Scientist: The target is a winged helix-turn-helix domain-containing protein from Snodgrassella: MPGTSYATQRSFILQRLREHPHSTLELRALGICSPAPRINELRNQGYVIETTRRHEYDSAGVVHSIAVYTLLTNTHKQND

The starting design is an 81-residue minibinder: EGLITMDELQTLFWKKLDKAFKRVKKKKKKTRKKAKKLMVKATQDFWEFRDKNKGKKISSSEAERVLRRIFRRVDRVLDNN

Modelled complex:
């Protein structure tokens, strides 16, 4: 999301992952230009986020191994 | 007594997921890897259930049965290792 702080991006990602898992491509389409660094920052803050892979075909029929992020802790509770 | 919403069920799901993860941290690397994959599957299964039942309410008994089913493989791995 252009012009958006990394802290705002991390909060947005948490909000999304609380609802269901998201691929890196989905997060980029939602405006998170570089999801992996934001995920690493969240992990350093104590969130447990699992990376798995799924295969998706692009418009040319080429398969890609796509990172999918799943939140594994009860981090959606309001603490502030 | 009453019926619970899908949002309330989601709160219960997260509580079970957190509890399962606390158990995972105590396991050997091989078991942790397997359990984490099953926890990802449980999250997917819960999302599908919630989506299919959007707007519905269920009894606490049905909520317990649903969550037990969703976590069955996670619990089996953690109980047996």
């Amino acid at each position: 999301m252009p012009g958006t702080s990394y802290a705002t991006q991390r909060s947005f990602i948490l909000q999304r992952l609380r609802e269901h898992p998201h691929s890196t491509l989905e997060l980029r389409a939602l405006g998170i230009c570089s999801p992996a660094p934001r995920i690493n920052e969240l992990r350093n803050q104590g969130y447990v986020i699992e990376t798995t892979r799924r295969h998706e075909y692009d418009s040319a029929g080429v398969v890609h191994s796509i990172a999918v992020y799943t939140l594994l802790t009860n981090t959606h509770k309001q603490n502030d | 007594e009453g019926l619970i919403t899908m949002d309330e069920l989601q709160t219960l799901f997260w509580k079970k997921l957190d509890k399962a993860f606390k158990r995972v941290k105590k396991k050997k690397k091989k078991t942790r890897k397997k359990a984490k994959k099953l926890m990802v599957k449980a999250t997917q299964d819960f999302w599908e259930f919630r989506d299919k039942n959007k707007g519905k309410k269920i009894s606490s008994s049905e909520a317990e049965r649903v969550l037990r089913r969703i976590f069955r493989r996670v619990d089996r791995v953690l109980d047996n290792n």

Where do they meet?

Colleague: The binder's first two helices cover a target surface running from helical R18 and E19, through loop residues H20 and P21, across strands carrying E50, T52 and T70, to the L72–T75 loop. All structures and effects on binding here are computed estimates, not measurements.

Scientist: Each variant changes the parent, the best design so far. Take D18E in binder helix 1, where D18 rests on target T73 and hydrogen-bonds to the N74 backbone.

Colleague: Predicted binding is essentially unchanged, so the parent stays. E18 only grazes target T75, which suggests the original contacts are not essential here.

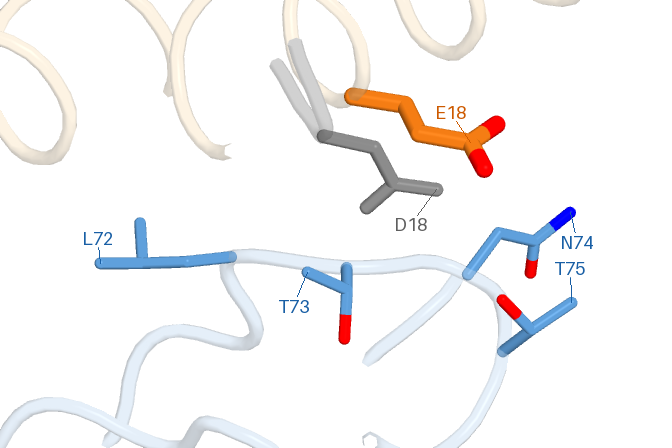
D18E near target T73, N74 and T75, with the old side chain gray, the new one orange and target residues blue. These views use one predicted model apiece and draw its polar contacts as dashes; the text counts only contacts that most of the models share.

Scientist: What about W14F, F21Q and M39Y? Binder W14 lies against target R18, L71, T73 and N74, F21 against V48, and M39 against L72.

Colleague: Predicted affinity falls, and the binder has no reliable placement. Smaller or more polar side chains may weaken the packing, but the three effects are inseparable.

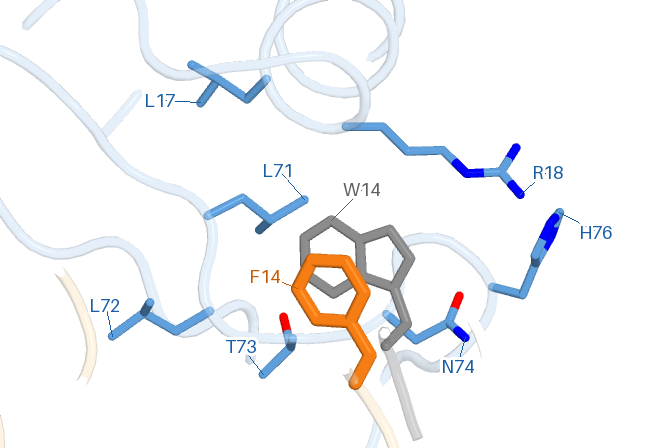
W14F beside target R18 and L71–N74.

Scientist: And D18N, W47F and R50M? D18 meets the target's T73–N74 loop, while in helix 2, W47 touches target H20 and R50 forms a salt bridge with E19.

Colleague: Together they are predicted to impair binding, and the pose becomes uncertain. Methionine cannot keep the salt bridge, though that is only one possible cause.

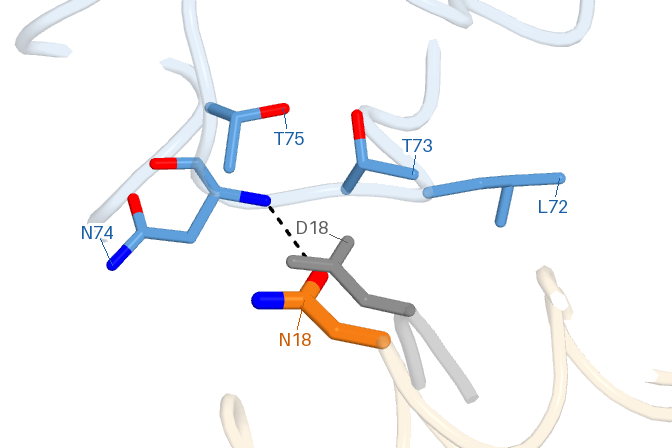
D18N beside target L72–T75.

Scientist: Binder V40 sits on the target's strands, against E50, T52 and T70. What does V40F do?

Colleague: Predicted affinity falls sharply, with no dependable pose. Phenylalanine is probably too bulky where the helix lies close to the strands.

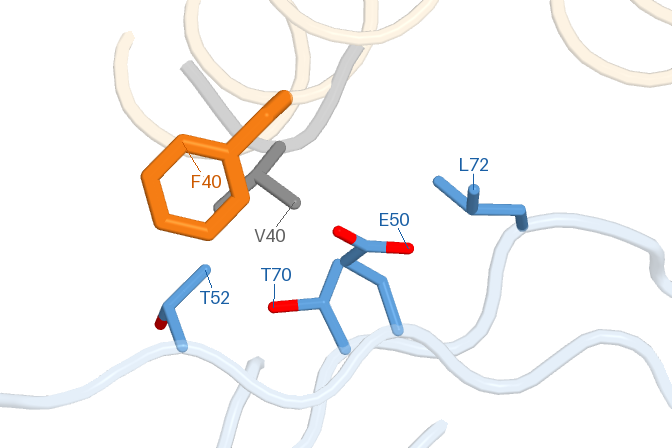
V40F with target E50, T52, T70 and L72.

Scientist: How about W14Q, D18F and F21V, along the helix 1 face that meets target R18, V48 and L71–N74?

Colleague: These are expected to hurt badly, and no convincing complex emerges. Losing two aromatic rings and a hydrogen-bonding side chain plausibly spoils that face.

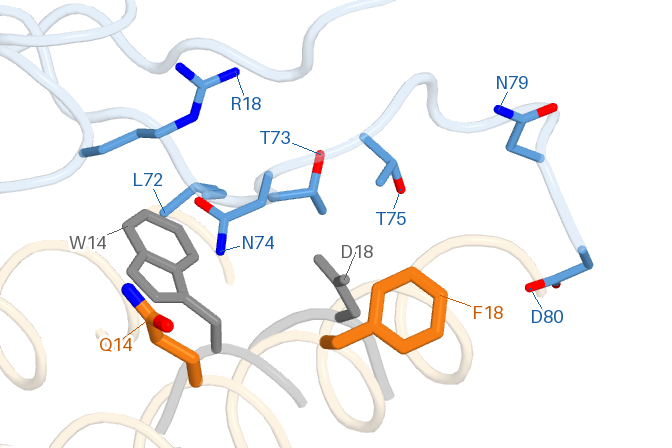
W14Q and D18F near target R18 and L72–T75.

Scientist: Suppose R50Y alone replaces the arginine paired with target E19.

Colleague: Predicted binding is reduced, and the placement is unclear. Tyrosine removes this parent's only salt bridge to E19, which may explain it.

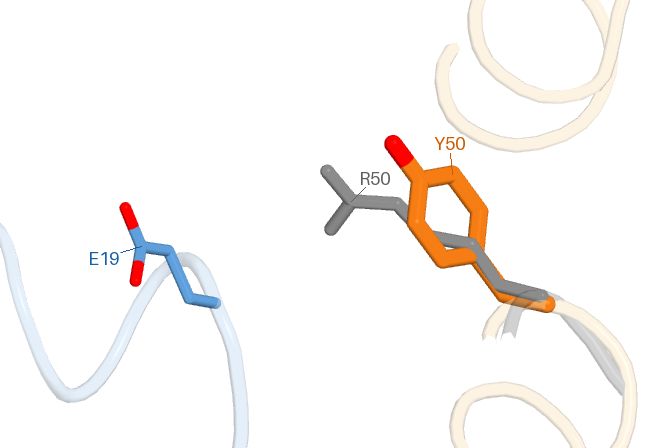
R50Y beside target E19.

Scientist: What about F21Y, at the ring resting on target V48?

Colleague: Predicted affinity rises, and this becomes the parent. Y21 keeps V48 and also reaches target T73. The added hydroxyl likely suits that polar neighbor while the ring preserves the nonpolar packing.

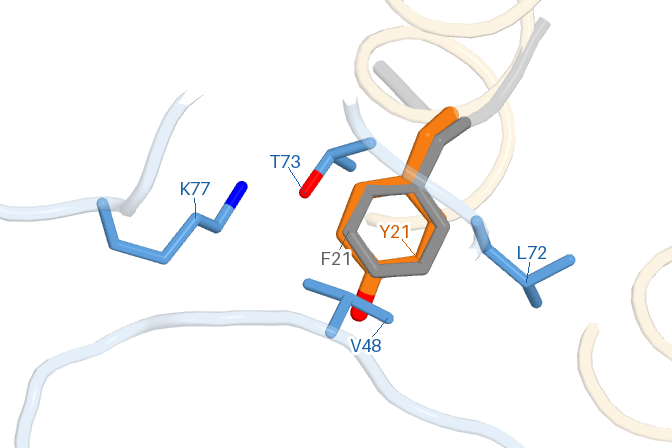
F21Y with target V48, L72 and T73.

Scientist: Then W14Q, V40A and R50L? W14 spans target R18 and L71–N74, V40 sits on the strands, and R50 engages E19's side chain and backbone.

Colleague: Predicted binding is reduced. Q14 retains only target N74, A40 loses T52, L50 has no lasting contact, and Y21 leaves T73. Binder K37 gains a salt bridge to target E50 and a hydrogen bond to the T51 backbone, apparently too little compensation.

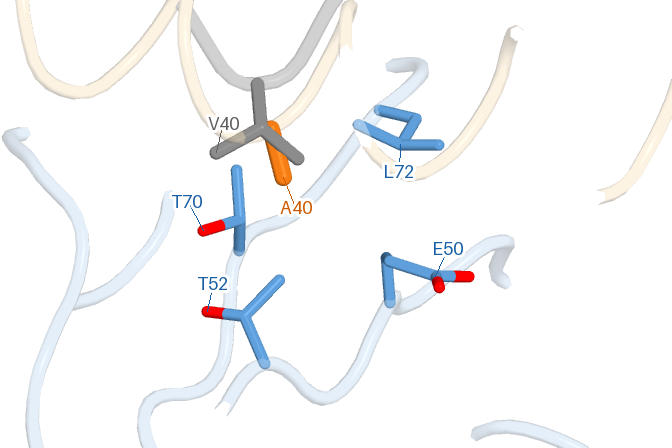
V40A with target E50, T52 and T70.

Scientist: Consider D18N, R50K and D75E. D18 touches target T73 and N74, R50 pairs with E19, and D75, in helix 3, makes no sustained contact.

Colleague: The set is predicted to improve binding and is carried forward. N18 keeps T73 and the hydrogen bond to N74's backbone, K50 keeps the salt bridge, and E75 stays off the target. These contacts do not explain the gain.

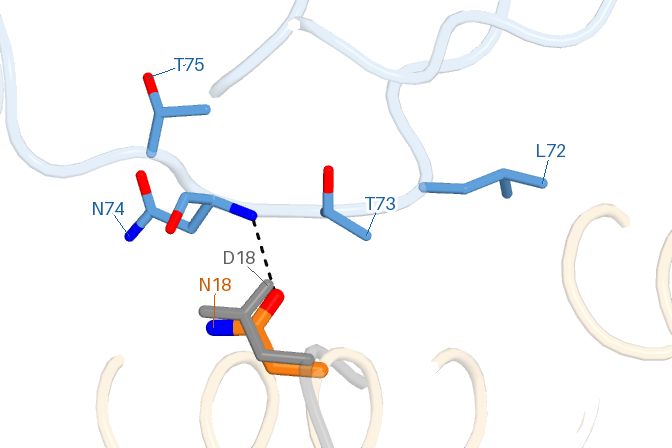
D18N next to target T73 and N74.

Scientist: What of W14F, V40H and W47F, whose old side chains meet the target's R18 and L71–N74 patch, its strands, and H20, respectively?

Colleague: Predicted affinity falls steeply, leaving no trustworthy pose. Histidine may crowd the strands while the smaller aromatics cover less surface.

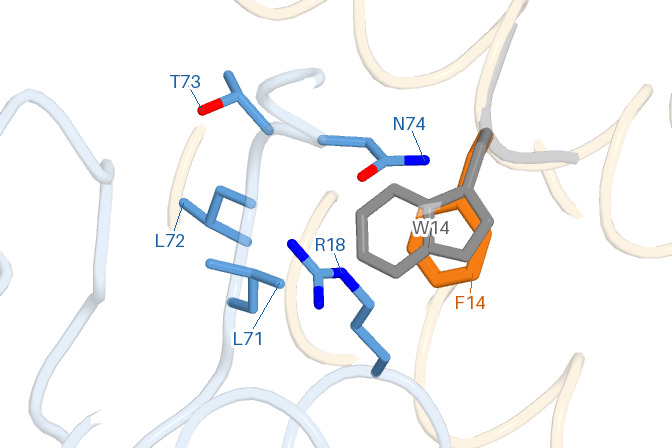
W14F laid onto the parent's pose, by target R18 and L71–N74.

Scientist: And W14T, M39Y and V40N? W14 covers that same patch, M39 touches target L72, and V40 lies on the strands.

Colleague: Predicted binding is greatly reduced, and the docking is unresolved. All three add polar groups at packing positions, a possible shared cause.

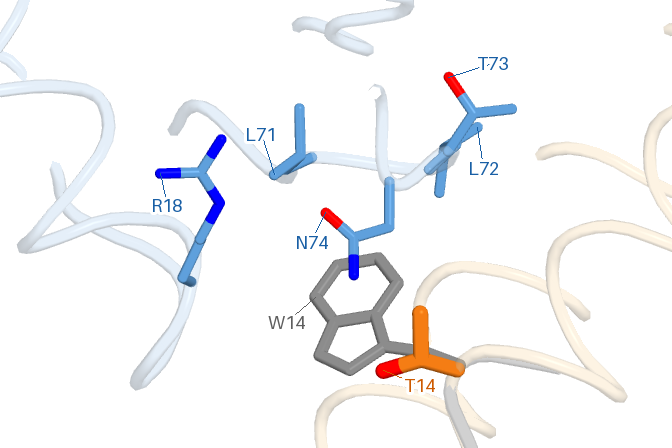
W14T laid onto the parent's pose, near target R18 and L71–N74.

Scientist: Take W14Q, V40I and K50R, at the residues facing target R18 and L71–N74, the strands, and E19.

Colleague: That is expected to hurt severely, with no settled pose. Arginine already served at binder position 50, so I suspect the lost tryptophan, the larger isoleucine, or both.

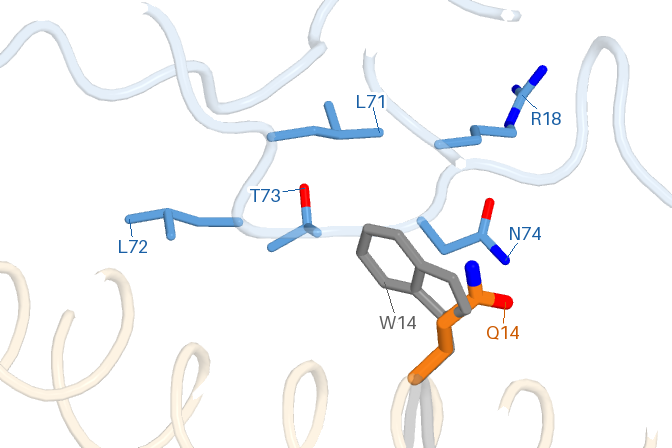
W14Q laid onto the parent's pose, beside target R18 and L71–N74.

Scientist: Binder K36, in helix 2, lies along target E50 and L72. What happens with K36H?

Colleague: Predicted affinity falls a long way. H36 keeps L72 but loses E50. Histidine is shorter and mostly uncharged, so it probably complements that glutamate poorly.

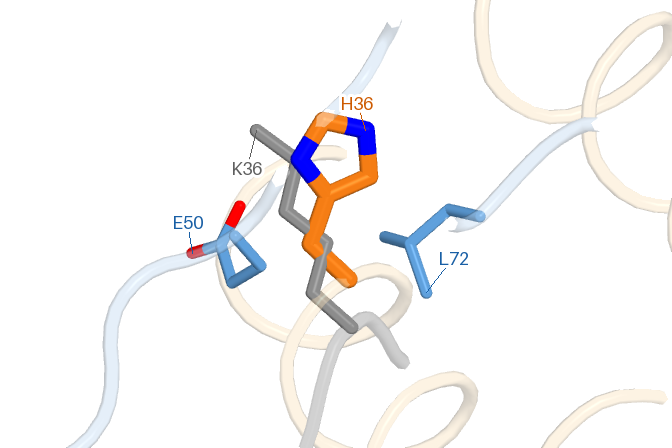
K36H with target E50 and L72.

Scientist: What about Q10R, K36R and Q44F? Q10 hydrogen-bonds to target R18's backbone, K36 touches E50 and L72, and Q44 just brushes P21.

Colleague: Predicted binding is improved, giving a new parent. R10 forms a salt bridge with target E19, R36 adds one with E50 while keeping L72, and F44 settles on P21. Binder W14 gains a hydrogen bond to R18's backbone. Charge pairing and a ring against proline could each contribute.

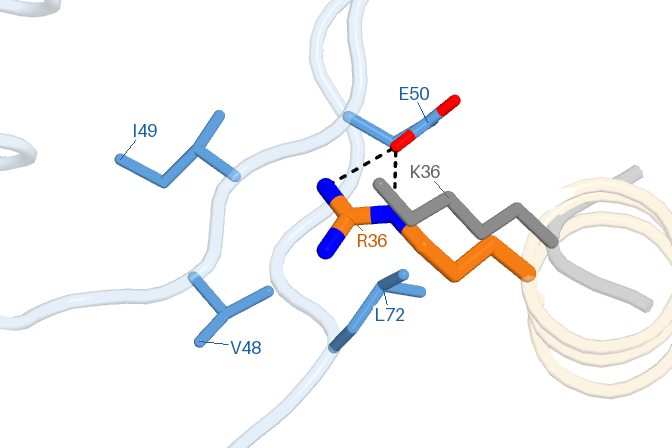
K36R with target V48, E50 and L72.

Scientist: And W14V, M39W and T43Y? W14 now has that hydrogen bond besides its packing, M39 meets target L72, and T43 touches P21 and T70.

Colleague: They are predicted to impair binding heavily, and no firm pose results. Valine may leave a gap while the large rings crowd helix 2's contact face.

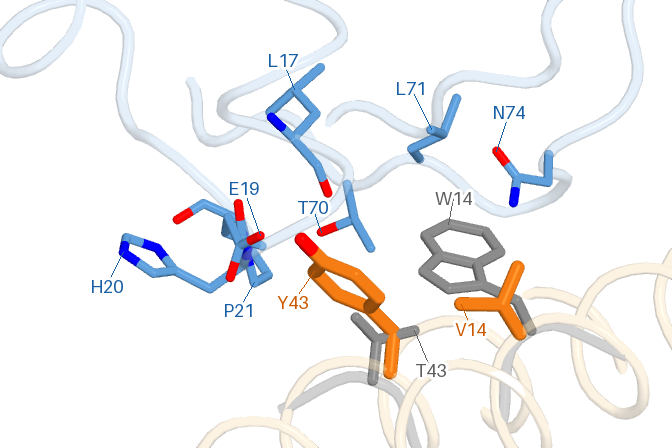
W14V and T43Y laid onto the parent's pose, near target P21, T70, L71 and N74.

Scientist: How do R10S, W14H and M39F fare? R10 pairs with target E19, W14 spans R18 and L71–N74, and M39 rests on L72.

Colleague: Predicted affinity falls substantially. S10 loses its hold, H14 only skims target R18, and binder N18 loses its hydrogen bond. F39 keeps L72 and K50 gains a hydrogen bond to E19's backbone, so the damage seems to lie along helix 1.

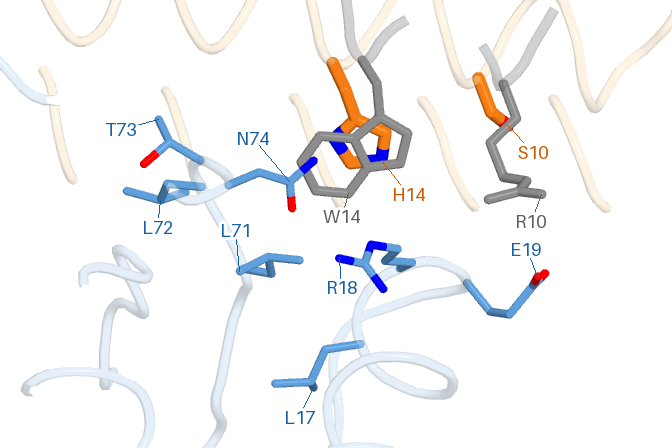
W14H and R10S near target R18, E19 and L71–N74.

Scientist: Consider E8Q, K15E and K50I. Binder E8 and K15, in helix 1, have no regular target contact, while K50 pairs with E19.

Colleague: This is expected to help, and all three are kept. None of the new side chains steadily touches the target, but binder R10 now packs against E19 as well as pairing with it. That may make K50 dispensable, though the cause of the gain is unclear.

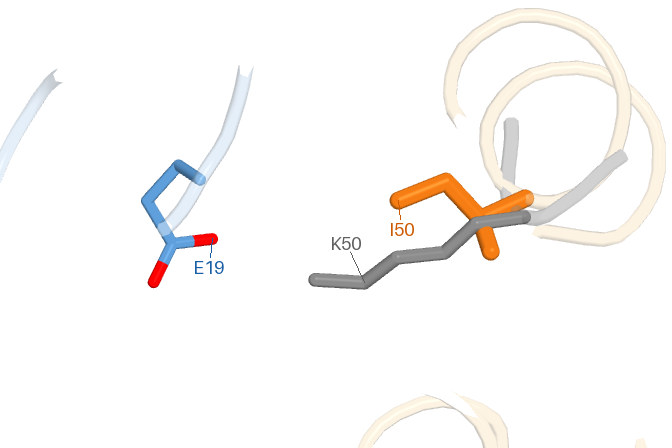
K50I beside target E19.

Scientist: What about G2K, W14Q and K34I? Binder G2, in a loop, and K34, in helix 2, lie clear of the target; W14 spans R18 and L71–N74.

Colleague: Predicted binding is much reduced. K2 and I34 stay clear too, Q14 scarcely reaches target R18 and N74, and R10 loses its packing on E19. The missing tryptophan is the likeliest cause, although the other changes could affect the fold.

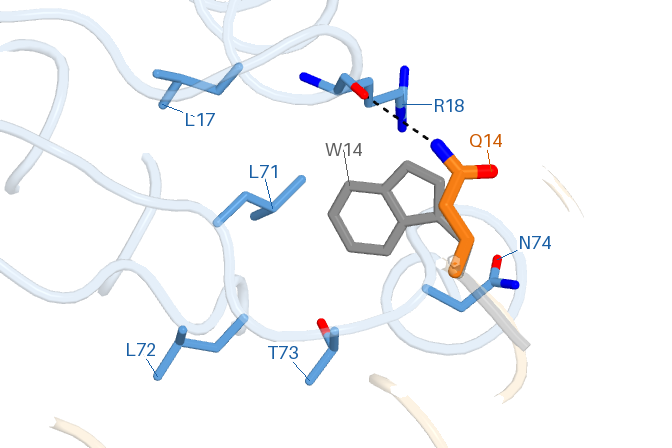
W14Q with target R18 and L71–N74.

Scientist: Which design comes out best overall?

Colleague: The one carrying E8Q, Q10R, K15E, D18N, F21Y, K36R, Q44F, R50I and D75E. Its modelled interface is confident, and predicted binding is greatly improved over the start: EGLITMDQLRTLFWEKLNKAYKRVKKKKKKTRKKARKLMVKATFDFWEFIDKNKGKKISSSEAERVLRRIFRRVERVLDNN

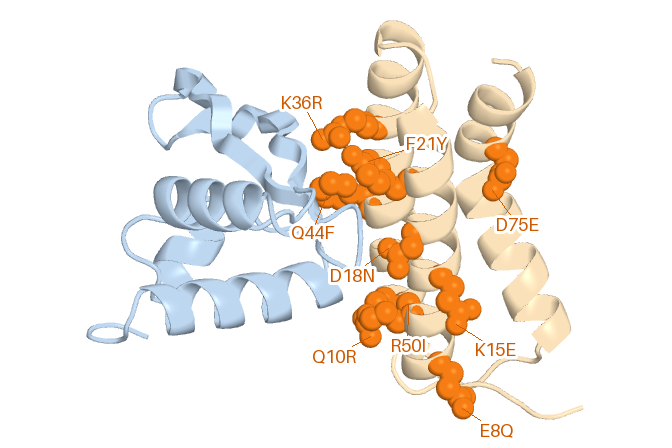
The final complex, with the target pale blue, the binder pale orange and side chains that differ from the start as orange spheres.

Scientist: So what does this target want from a binder?

Colleague: On helix 1, the predictions favor tryptophan at 14, covering target R18, L71, T73 and N74, and tyrosine at 21, spanning V48 and T73. Every variant replacing W14 has lower predicted affinity, though none changes it alone. Position 18 seems more tolerant, with asparagine hydrogen-bonding to the N74 backbone.

They also favor long, positive side chains facing the target's glutamates: binder R36 at E50 and R10 at E19. With R10 present, position 50 apparently needs no charge. Binder L17 and M39 supply nonpolar packing on target L72, compact V40 and T43 fit against the strands, and aromatic F44 and W47 cover P21, V68 and H20.

The predictions argue against shrinking W14, putting a bulky ring at 40 or histidine at 36, and leaving target E19 without a positive partner.